A tyrosine on a β-strand, surrounded by leucine and isoleucine side chains, marks the binding site on the target, a barstar family protein from Desulfovibrio. The binder is a 65-residue miniprotein that lays two helices and their connecting loop across this surface. All structures and outcomes described here are a structural model's predictions, plausible but never checked by measurement.

Target sequence: MKIENLFRFIRHPKKIPNISSILFCYIPKNIISADELFHSLNQQLNLQVFGGNWDALMDTLCDFEDVKEKYIIIMHETTSMNNNILFYYLSCLMAAALTWKKYSNKHIFLPIFSENDKEKIIKILYSDKLQRRFEIICNDLHLNE

Starting binder: MKRSSERSRASRLQDLAQDLIVILLEVFYAKDDDDDDDELSEDAADLLERFLEKLWKAYEKSEDR

Co-folded model of the target and the binder:
């Protein structure tokens, strides 16, 4: 399994109207800081990311306990977040995507980014640190078999 | 340990579902030459909703072996 297959890319990120089977989150280009990102995710996904830290975000995205929607989509415009913020954010999204790939009978989780960011995101995903996390999580979830 | 073939099928169906969702979004967005519209049309949204409903039912059947 390739890490980039956990993500999708779209030419023109746009909003999706209210559809009963979709929990939809739209991350606009003007989000720059981690605090802005946490606030946006909390509001749109009805989350309580306590403490505003990456570990709390990851735990919340891997839980979705009260979410009844079958599809969970996080759509991103071309990002203004720096590479350090993207590294931790992509790490959280990766962990969530692997979790829901394992427990696919509950949710289909789909992080979508702009094609404008594709090269940058793939480069971060193939960093040594993120690849090591990918391998650890795949082993913990028994996805390497 | 879960059946590797059963999990592989579910994983492949999930990947297909994700691919199809993006393809449909790109197709519906490409039909609109007006860049001022940031949302799908009502007709496109209805089609997407019906597609997702059928996709999930097919997904449940493959799991219910």
């Amino acid at each position: 399994m390739k890490i980039e297959n956990l993500f999708r890319f779209i030419r023109h990120p746009k909003k999706i109207p209210n559809i009963s089977s979709i929990l939809f989150c739209y991350i606009p280009k003007n989000i720059i800081s981690a605090d802005e990102l946490f606030h946006s995710l909390n509001q749109q996904l009805n989350l309580q990311v306590f403490g505003g830290n990456w570990d709390a975000l990851m735990d919340t995205l891997c839980d979705f306990e009260d979410v009844k929607e079958k599809y969970i989509i996080i759509m991103h415009e071309t990002t203004s977040m720096n590479n350090n913020i993207l590294f931790y954010y992509l790490s959280c999204l990766m962990a969530a995507a692997l979790t829901w790939k394992k427990y696919s009978n509950k949710h289909i989780f789909l992080p979508i980014f702009s094609e404008n960011d594709k090269e940058k995101i793939i480069k971060i995903l193939y960093s040594d640190k993120l690849q090591r996390r990918f391998e650890i999580i795949c082993n913990d979830l028994h996805l390497n078999e | 340990m879960k059946r590797s073939s059963e999990r592989s099928r579910a994983s492949r169906l999930q990947d297909l579902a994700q691919d199809l969702i993006v393809i449909l979004l790109e197709v519906f967005y490409a039909k609109d030459d007006d860049d001022d519209d940031d949302e799908l049309s009502e007709d496109a949204a209805d089609l997407l909703e019906r597609f997702l409903e059928k996709l999930w039912k097919a997904y449940e059947k493959s799991e219910d072996r």

That tyrosine is Y71. Residues named in this way belong to the target unless marked as the binder's, while numbered positions always refer to the binder. Each step is compared with the running best, initially the starting binder, and only a gain is carried forward.

## Step 1: positions 18, 56, 59 and 63

The replacements are Q to Y at position 18, W to E at 56, Y to Q at 59 and E to S at 63. The glutamine, in the first helix, hydrogen-bonds to R8 and the F109 backbone. In the second helix, the tryptophan covers K70, Y71 and N105 through I108, the tyrosine bonds to S104, and the glutamate meets N105.

The result is a predicted loss. The new tyrosine packs broadly, but position 56 retains only K70, and positions 59 and 63 largely disengage. Removing the large indole ring is a plausible cause, though it is not tested alone.

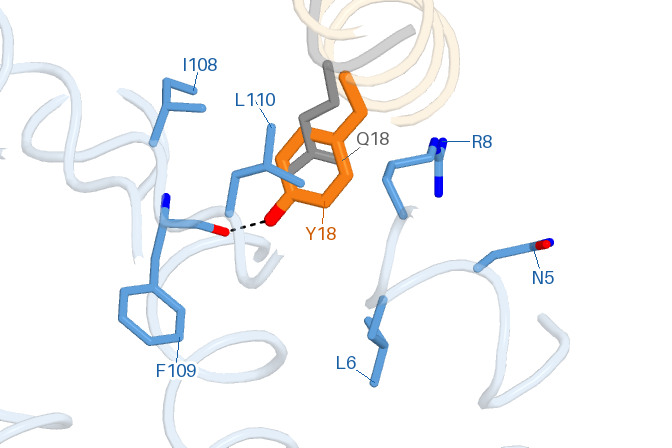
Q to Y at position 18 near R8, F109 and L110, with the old side chain gray, the new one orange and target residues blue. Only one of the repeated predictions is pictured each time, with dashes for its possible hydrogen bonds; the description keeps to bonds found in a majority of the models.

## Step 2: positions 17, 29, 40 and 55

This step changes A to V at position 17, Y to L at 29, L to I at 40 and L to R at 55. The alanine grazes I108, while the tyrosine packs on I10 and K14 and bonds to the backbone of K14 and K15. The loop leucine at 40 rests on P17, and the one at 55 on Y71.

A predicted loss follows. Position 29 keeps only K14, position 40 loses its hold, and the valine and arginine make glancing contact. Thinner packing probably contributes.

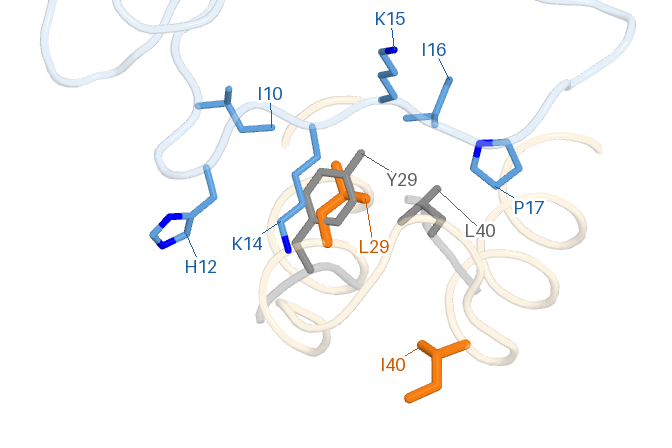
Y to L at position 29 and L to I at 40, near I10, K14 and P17.

## Step 3: positions 1 and 49

M to Y at position 1, away from the target, accompanies E to L at 49, where the glutamate packs on I19 and hydrogen-bonds to S20.

The pair brings a predicted loss. The tyrosine stays clear, and the leucine reaches I19, I22 and Y71 but cannot bond to S20. The added nonpolar contact apparently does not repay that bond.

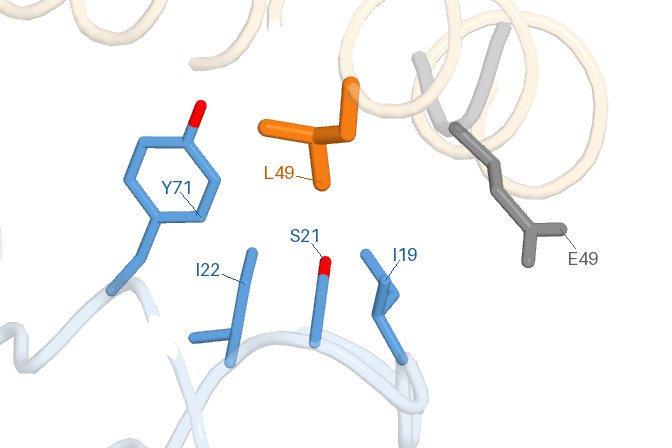
E to L at position 49 near I19, I22 and Y71, with the old binder laid onto the new pose.

## Step 4: positions 7, 18, 29 and 39

Here the replacements are R to L at position 7, Q to M at 18, Y to F at 29 and E to V at 39. The arginine touches H142 and L143 but lies near the like-charged K102. Positions 18 and 29 hold the hydrogen bonds described above, and the loop glutamate brushes K15.

This is a predicted gain, and the variant becomes the running best. Position 7 leaves the interface, methionine packs on R8, I108 and L110, phenylalanine sits among I10, P13, K14 and M75, and valine covers K15 and P17. Better nonpolar fit and relief of charge repulsion may both help, but no replacement can be credited individually.

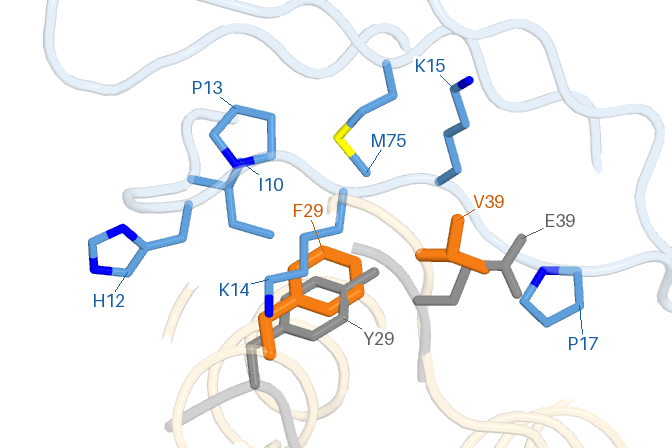
Y to F at position 29 and E to V at 39, near I10, P13, K15, P17 and M75.

## Step 5: positions 3, 48, 52 and 55

R to K at position 3, which has no steady contact, joins L to P at 48, L to A at 52 and L to R at 55. The leucine at 48 packs on I16 and I19, that at 52 on I22 and Y71, and that at 55 skims Y71.

The predicted loss is large, and the binder can no longer be placed reliably. Proline probably disrupts the second helix, while alanine would leave a hydrophobic gap.

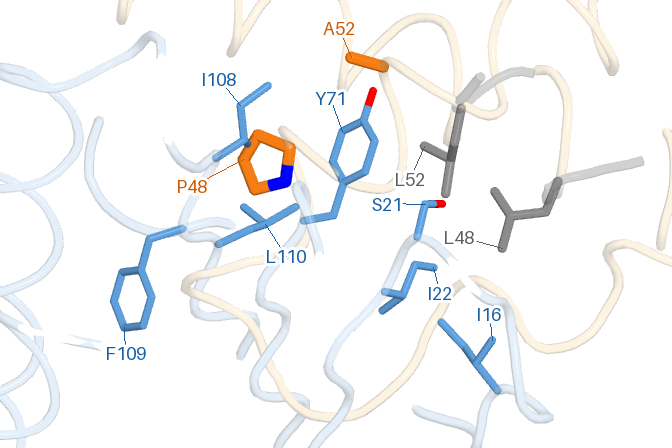
L to P at position 48 and L to A at 52, laid onto the earlier pose near I16, I22 and Y71.

## Step 6: positions 5 and 26

S to V at position 5 alters a residue off the interface. E to L at 26 replaces one that packs on I10 and hydrogen-bonds to the R11 backbone.

A large predicted loss results, with the binding pose left uncertain. Position 26 is the likelier cause, since a leucine side chain cannot accept a hydrogen bond.

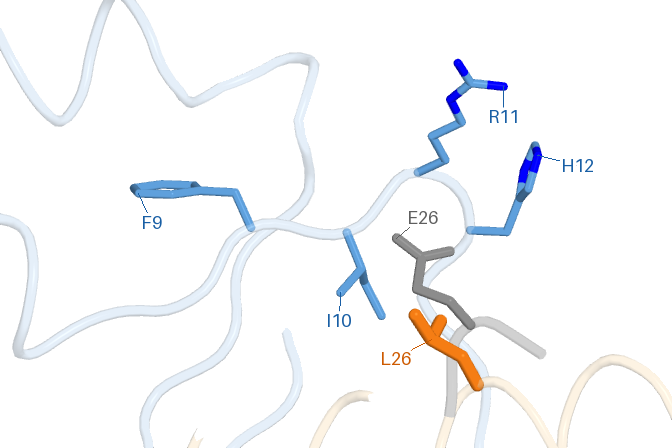
E to L at position 26, beside I10 and R11.

## Step 7: position 25

The sole replacement is L to H at position 25, where the leucine packs on I16.

It produces a large predicted loss. Histidine reaches P13, K14 and M75 and bonds to the K14 backbone, but the binder's F29 loses I10 and K14. The polar ring seems to compete for the phenylalanine's space, so new contacts need not mean improvement.

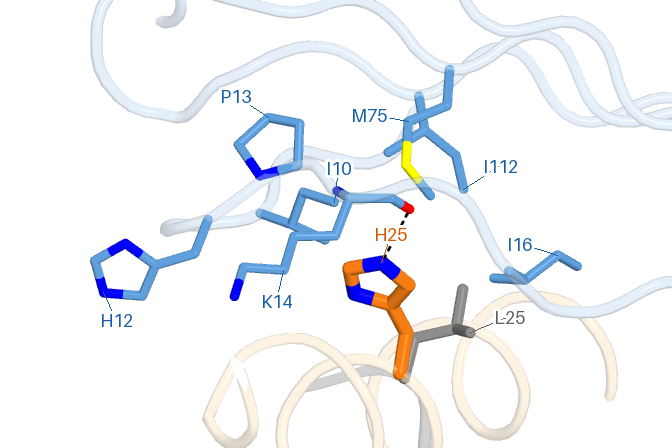
L to H at position 25, near P13, K14, I16 and M75.

## Step 8: positions 26 and 52

E to H at position 26 comes with L to R at 52. The glutamate engages I10 and R11, and the leucine lies against I22 and Y71.

The model predicts a large loss and finds no dependable pose. Either replacement could be responsible: histidine may not reproduce the glutamate's backbone bond, and arginine brings charge into a hydrophobic contact.

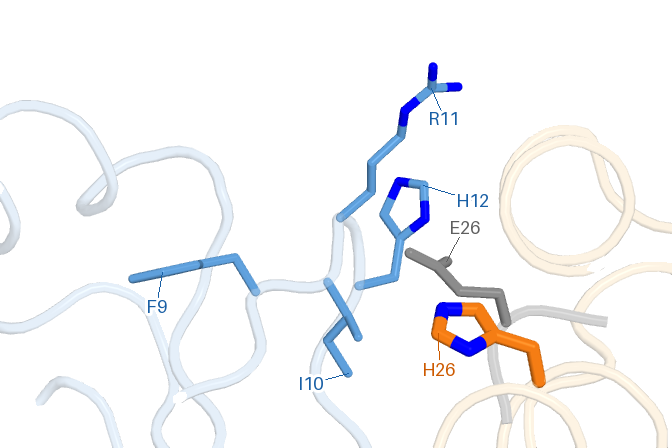
E to H at position 26, beside I10 and R11.

## Step 9: position 55

L to F at position 55 enlarges a side chain that only skims Y71.

The prediction is essentially unchanged, so the running best stands. Phenylalanine gets no better purchase on Y71, suggesting a peripheral position with room for a ring.

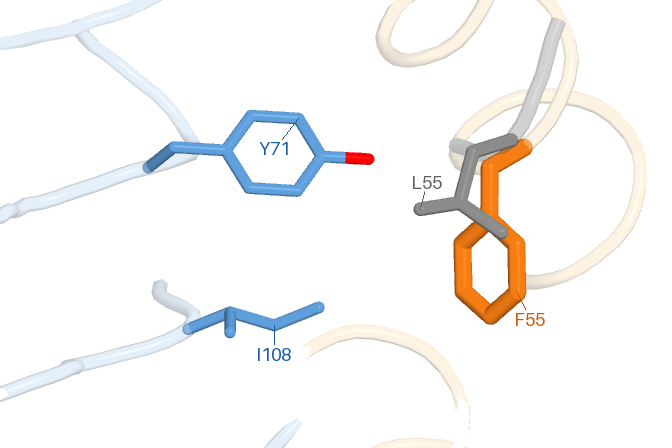
L to F at position 55, near Y71 and I108.

## Step 10: position 6

E to T at position 6 replaces a first-helix residue with no steady target contact.

Neither gain nor loss is predicted. Threonine also stays off the target, which probably explains the indifference.

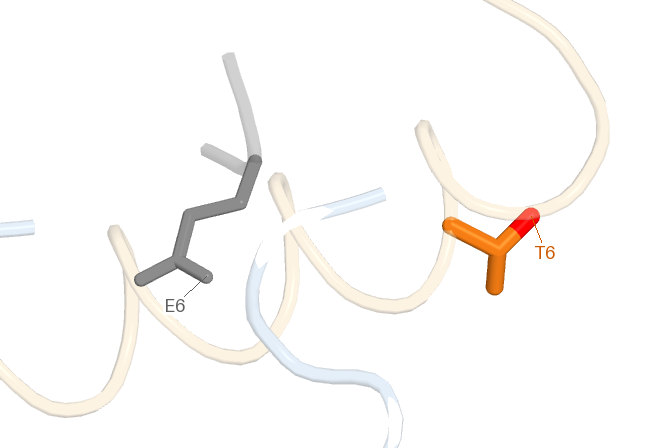
E to T at position 6, with the old binder laid onto the new pose and no target residue close enough to draw.

## Step 11: position 3

Next comes R to H at position 3, where the arginine has no lasting partner on the target.

The predicted outcome is about level. Histidine finds no partner either, consistent with this end of the helix contributing little.

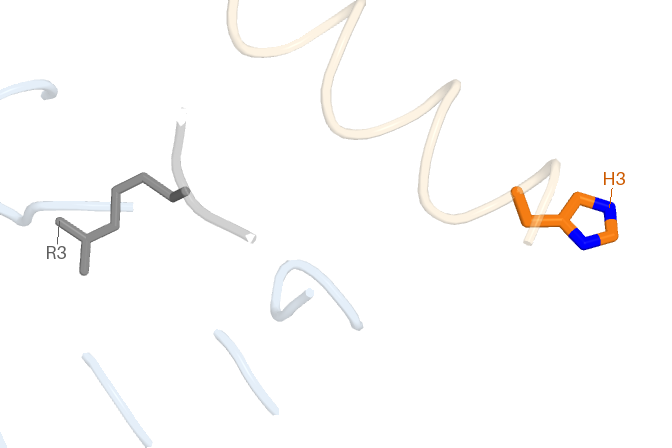
R to H at position 3, with the old binder laid onto the new pose and no target residue near enough to show.

## Step 12: position 63

E to R at position 63 exchanges a glutamate that hydrogen-bonds to S104.

A predicted gain makes this the running best. Arginine keeps a bond to S104 and packs on both S104 and N105, although the binder's Y59 gives up S104. The longer side chain likely covers this polar loop better.

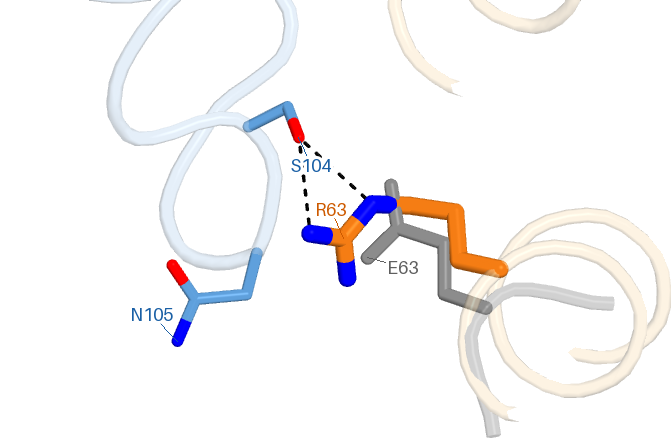
E to R at position 63, beside S104 and N105.

## Step 13: positions 26 and 55

The replacements are E to L at position 26, currently packed on I10 and R11 and bonded to the R11 backbone, and L to M at 55, currently against Y71.

Together they give a large predicted loss. Methionine keeps Y71, but position 26 retains only I10, and the binder's F29 loses I10. With step 6, this implicates the glutamate's removal, although it is never isolated.

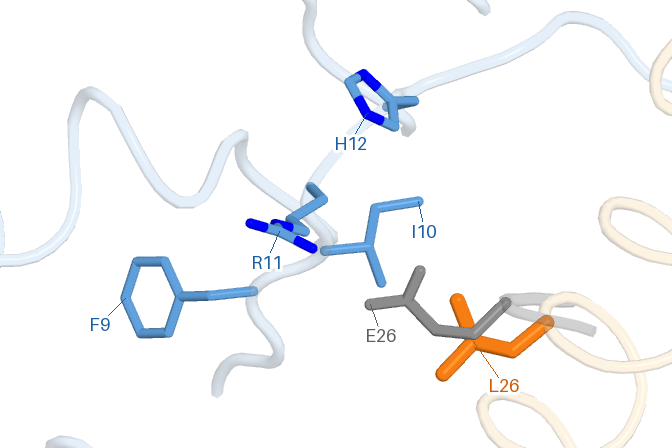
E to L at position 26, near I10 and R11.

## Step 14: positions 14, 21, 22 and 25

The first helix receives Q to T at position 14, I to V at 21, V to A at 22 and L to I at 25. The glutamine bonds to the W100 backbone and packs on K101 and S104. The isoleucine touches Y71 and L110, the valine touches R8, and the leucine now lightly meets I10, I16, M75 and I112.

The outcome is a large predicted loss. Threonine reaches only I108, position 21 loses Y71, alanine keeps R8, and position 25 packs on I16 and M75. Shortening several neighbouring side chains probably loosens the helix's fit.

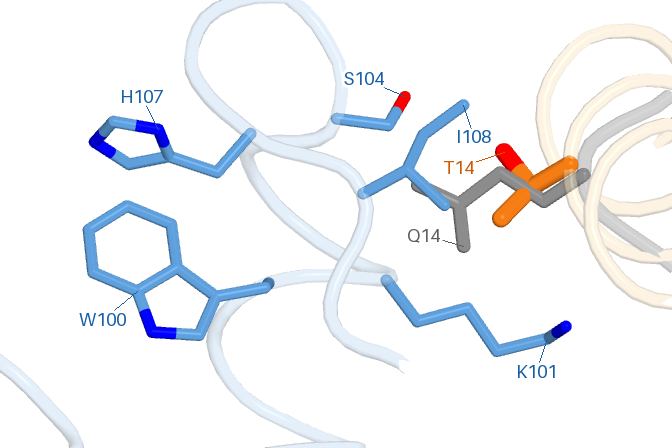
Q to T at position 14, near W100, K101, S104 and I108.

## Step 15: positions 14 and 21

Q to Y at position 14 is paired with I to V at 21. The glutamine engages W100, K101 and S104, and the isoleucine Y71 and L110.

The predicted gain makes this variant the running best. Tyrosine packs among W100, K101, S104 and I108 and bonds to the F109 backbone, while valine preserves both contacts. Since the valine also appears in step 14, the ring filling this site is the likelier source of the gain, though it is not tested alone.

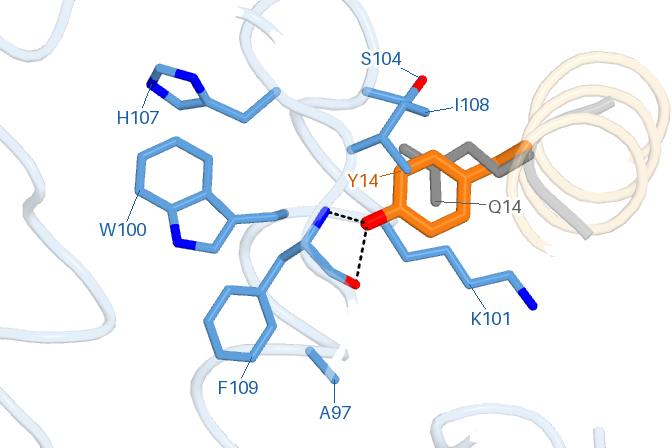
Q to Y at position 14, among W100, K101, S104, I108 and F109.

## Step 16: position 37

D to P at position 37 alters a loop residue that brushes K14.

No appreciable change is predicted, and the proline is not kept. It brushes K14 too, and the loop apparently tolerates its rigidity.

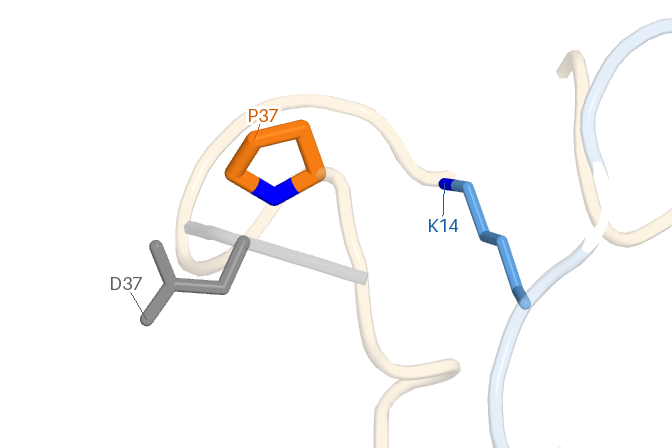
D to P at position 37, beside K14.

## Step 17: positions 4 and 30

S to K at position 4 and A to E at 30 replace residues without steady target contacts.

The prediction stays roughly where it was. Lysine reaches E145 while the glutamate remains free, so a contact with the target's terminus seems to add little.

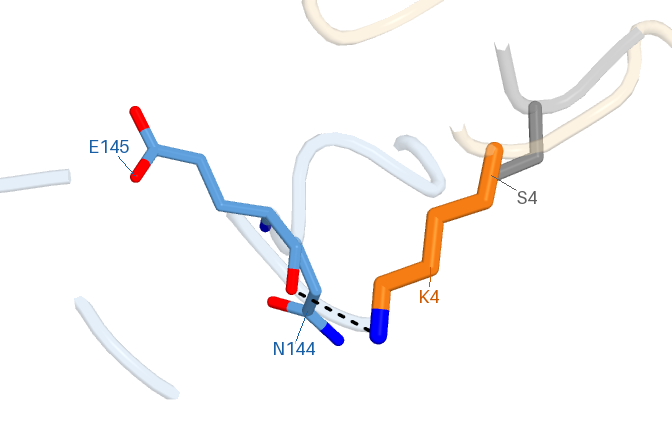
S to K at position 4, near N144 and E145.

## Step 18: positions 6 and 25

E to Q at position 6, off the interface, accompanies L to I at 25, which lightly touches I10, I16, I73, M75 and I112.

A predicted loss ensues. Glutamine stays clear and isoleucine makes similar light contacts, but the binder's F29 loses I10, P13 and K14 while gaining P17. As position 6 tolerated threonine, the β-branched isoleucine is the likelier cause, perhaps by shifting that ring.

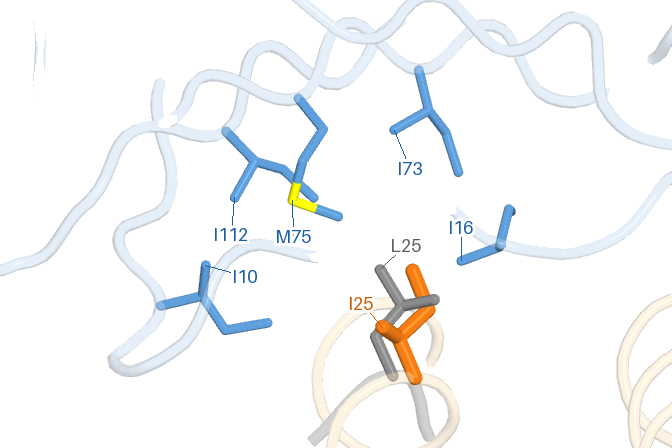
L to I at position 25, near I10, I16, I73, M75 and I112.

## The resulting design

The overall best is the design from step 15, which also carries the replacements of steps 4 and 12. It shows a large predicted gain over the start, with a confidently modelled interface.

Final binder: MKRSSELSRASRLYDLAMDLVVILLEVFFAKDDDDDDDVLSEDAADLLERFLEKLWKAYEKSRDR

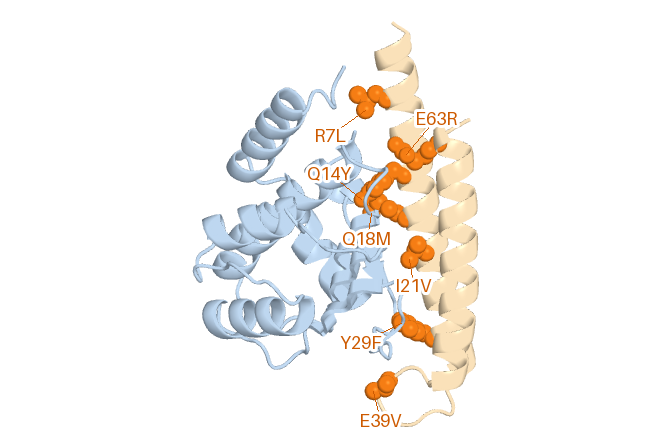
The final complex, with the target pale blue, the binder pale orange and side chains that differ from the start as orange spheres.

## What the target wants

Along the first helix, the predictions favor tyrosine at position 14 beside W100, methionine at 18 and valine at 21 over L110, and phenylalanine at 29 against I10 and M75, with leucine at 25 leaving that ring room. Glutamate at 26 appears important for its bond to the R11 backbone. Aspartates at 15 and 19, never varied, form salt bridges with K101 and R8 respectively.

In the loop and second helix, the favored pattern is valine at 39 by P17, leucines at 48 and 52 on the hydrophobic surface from I16 to Y71, glutamate at 49 for S20, tryptophan at 56 across Y71 and I108, and arginine at 63 against S104 and N105. Many of these preferences rest on grouped replacements.

The predictions argue against histidine or isoleucine at 25, removing the glutamates at 26 and 49, proline within the second helix, and small or charged residues at 52 and 56. Positions 3, 4, 6, 30 and 37 appear tolerant, but the replacements tried there offer no predicted gain.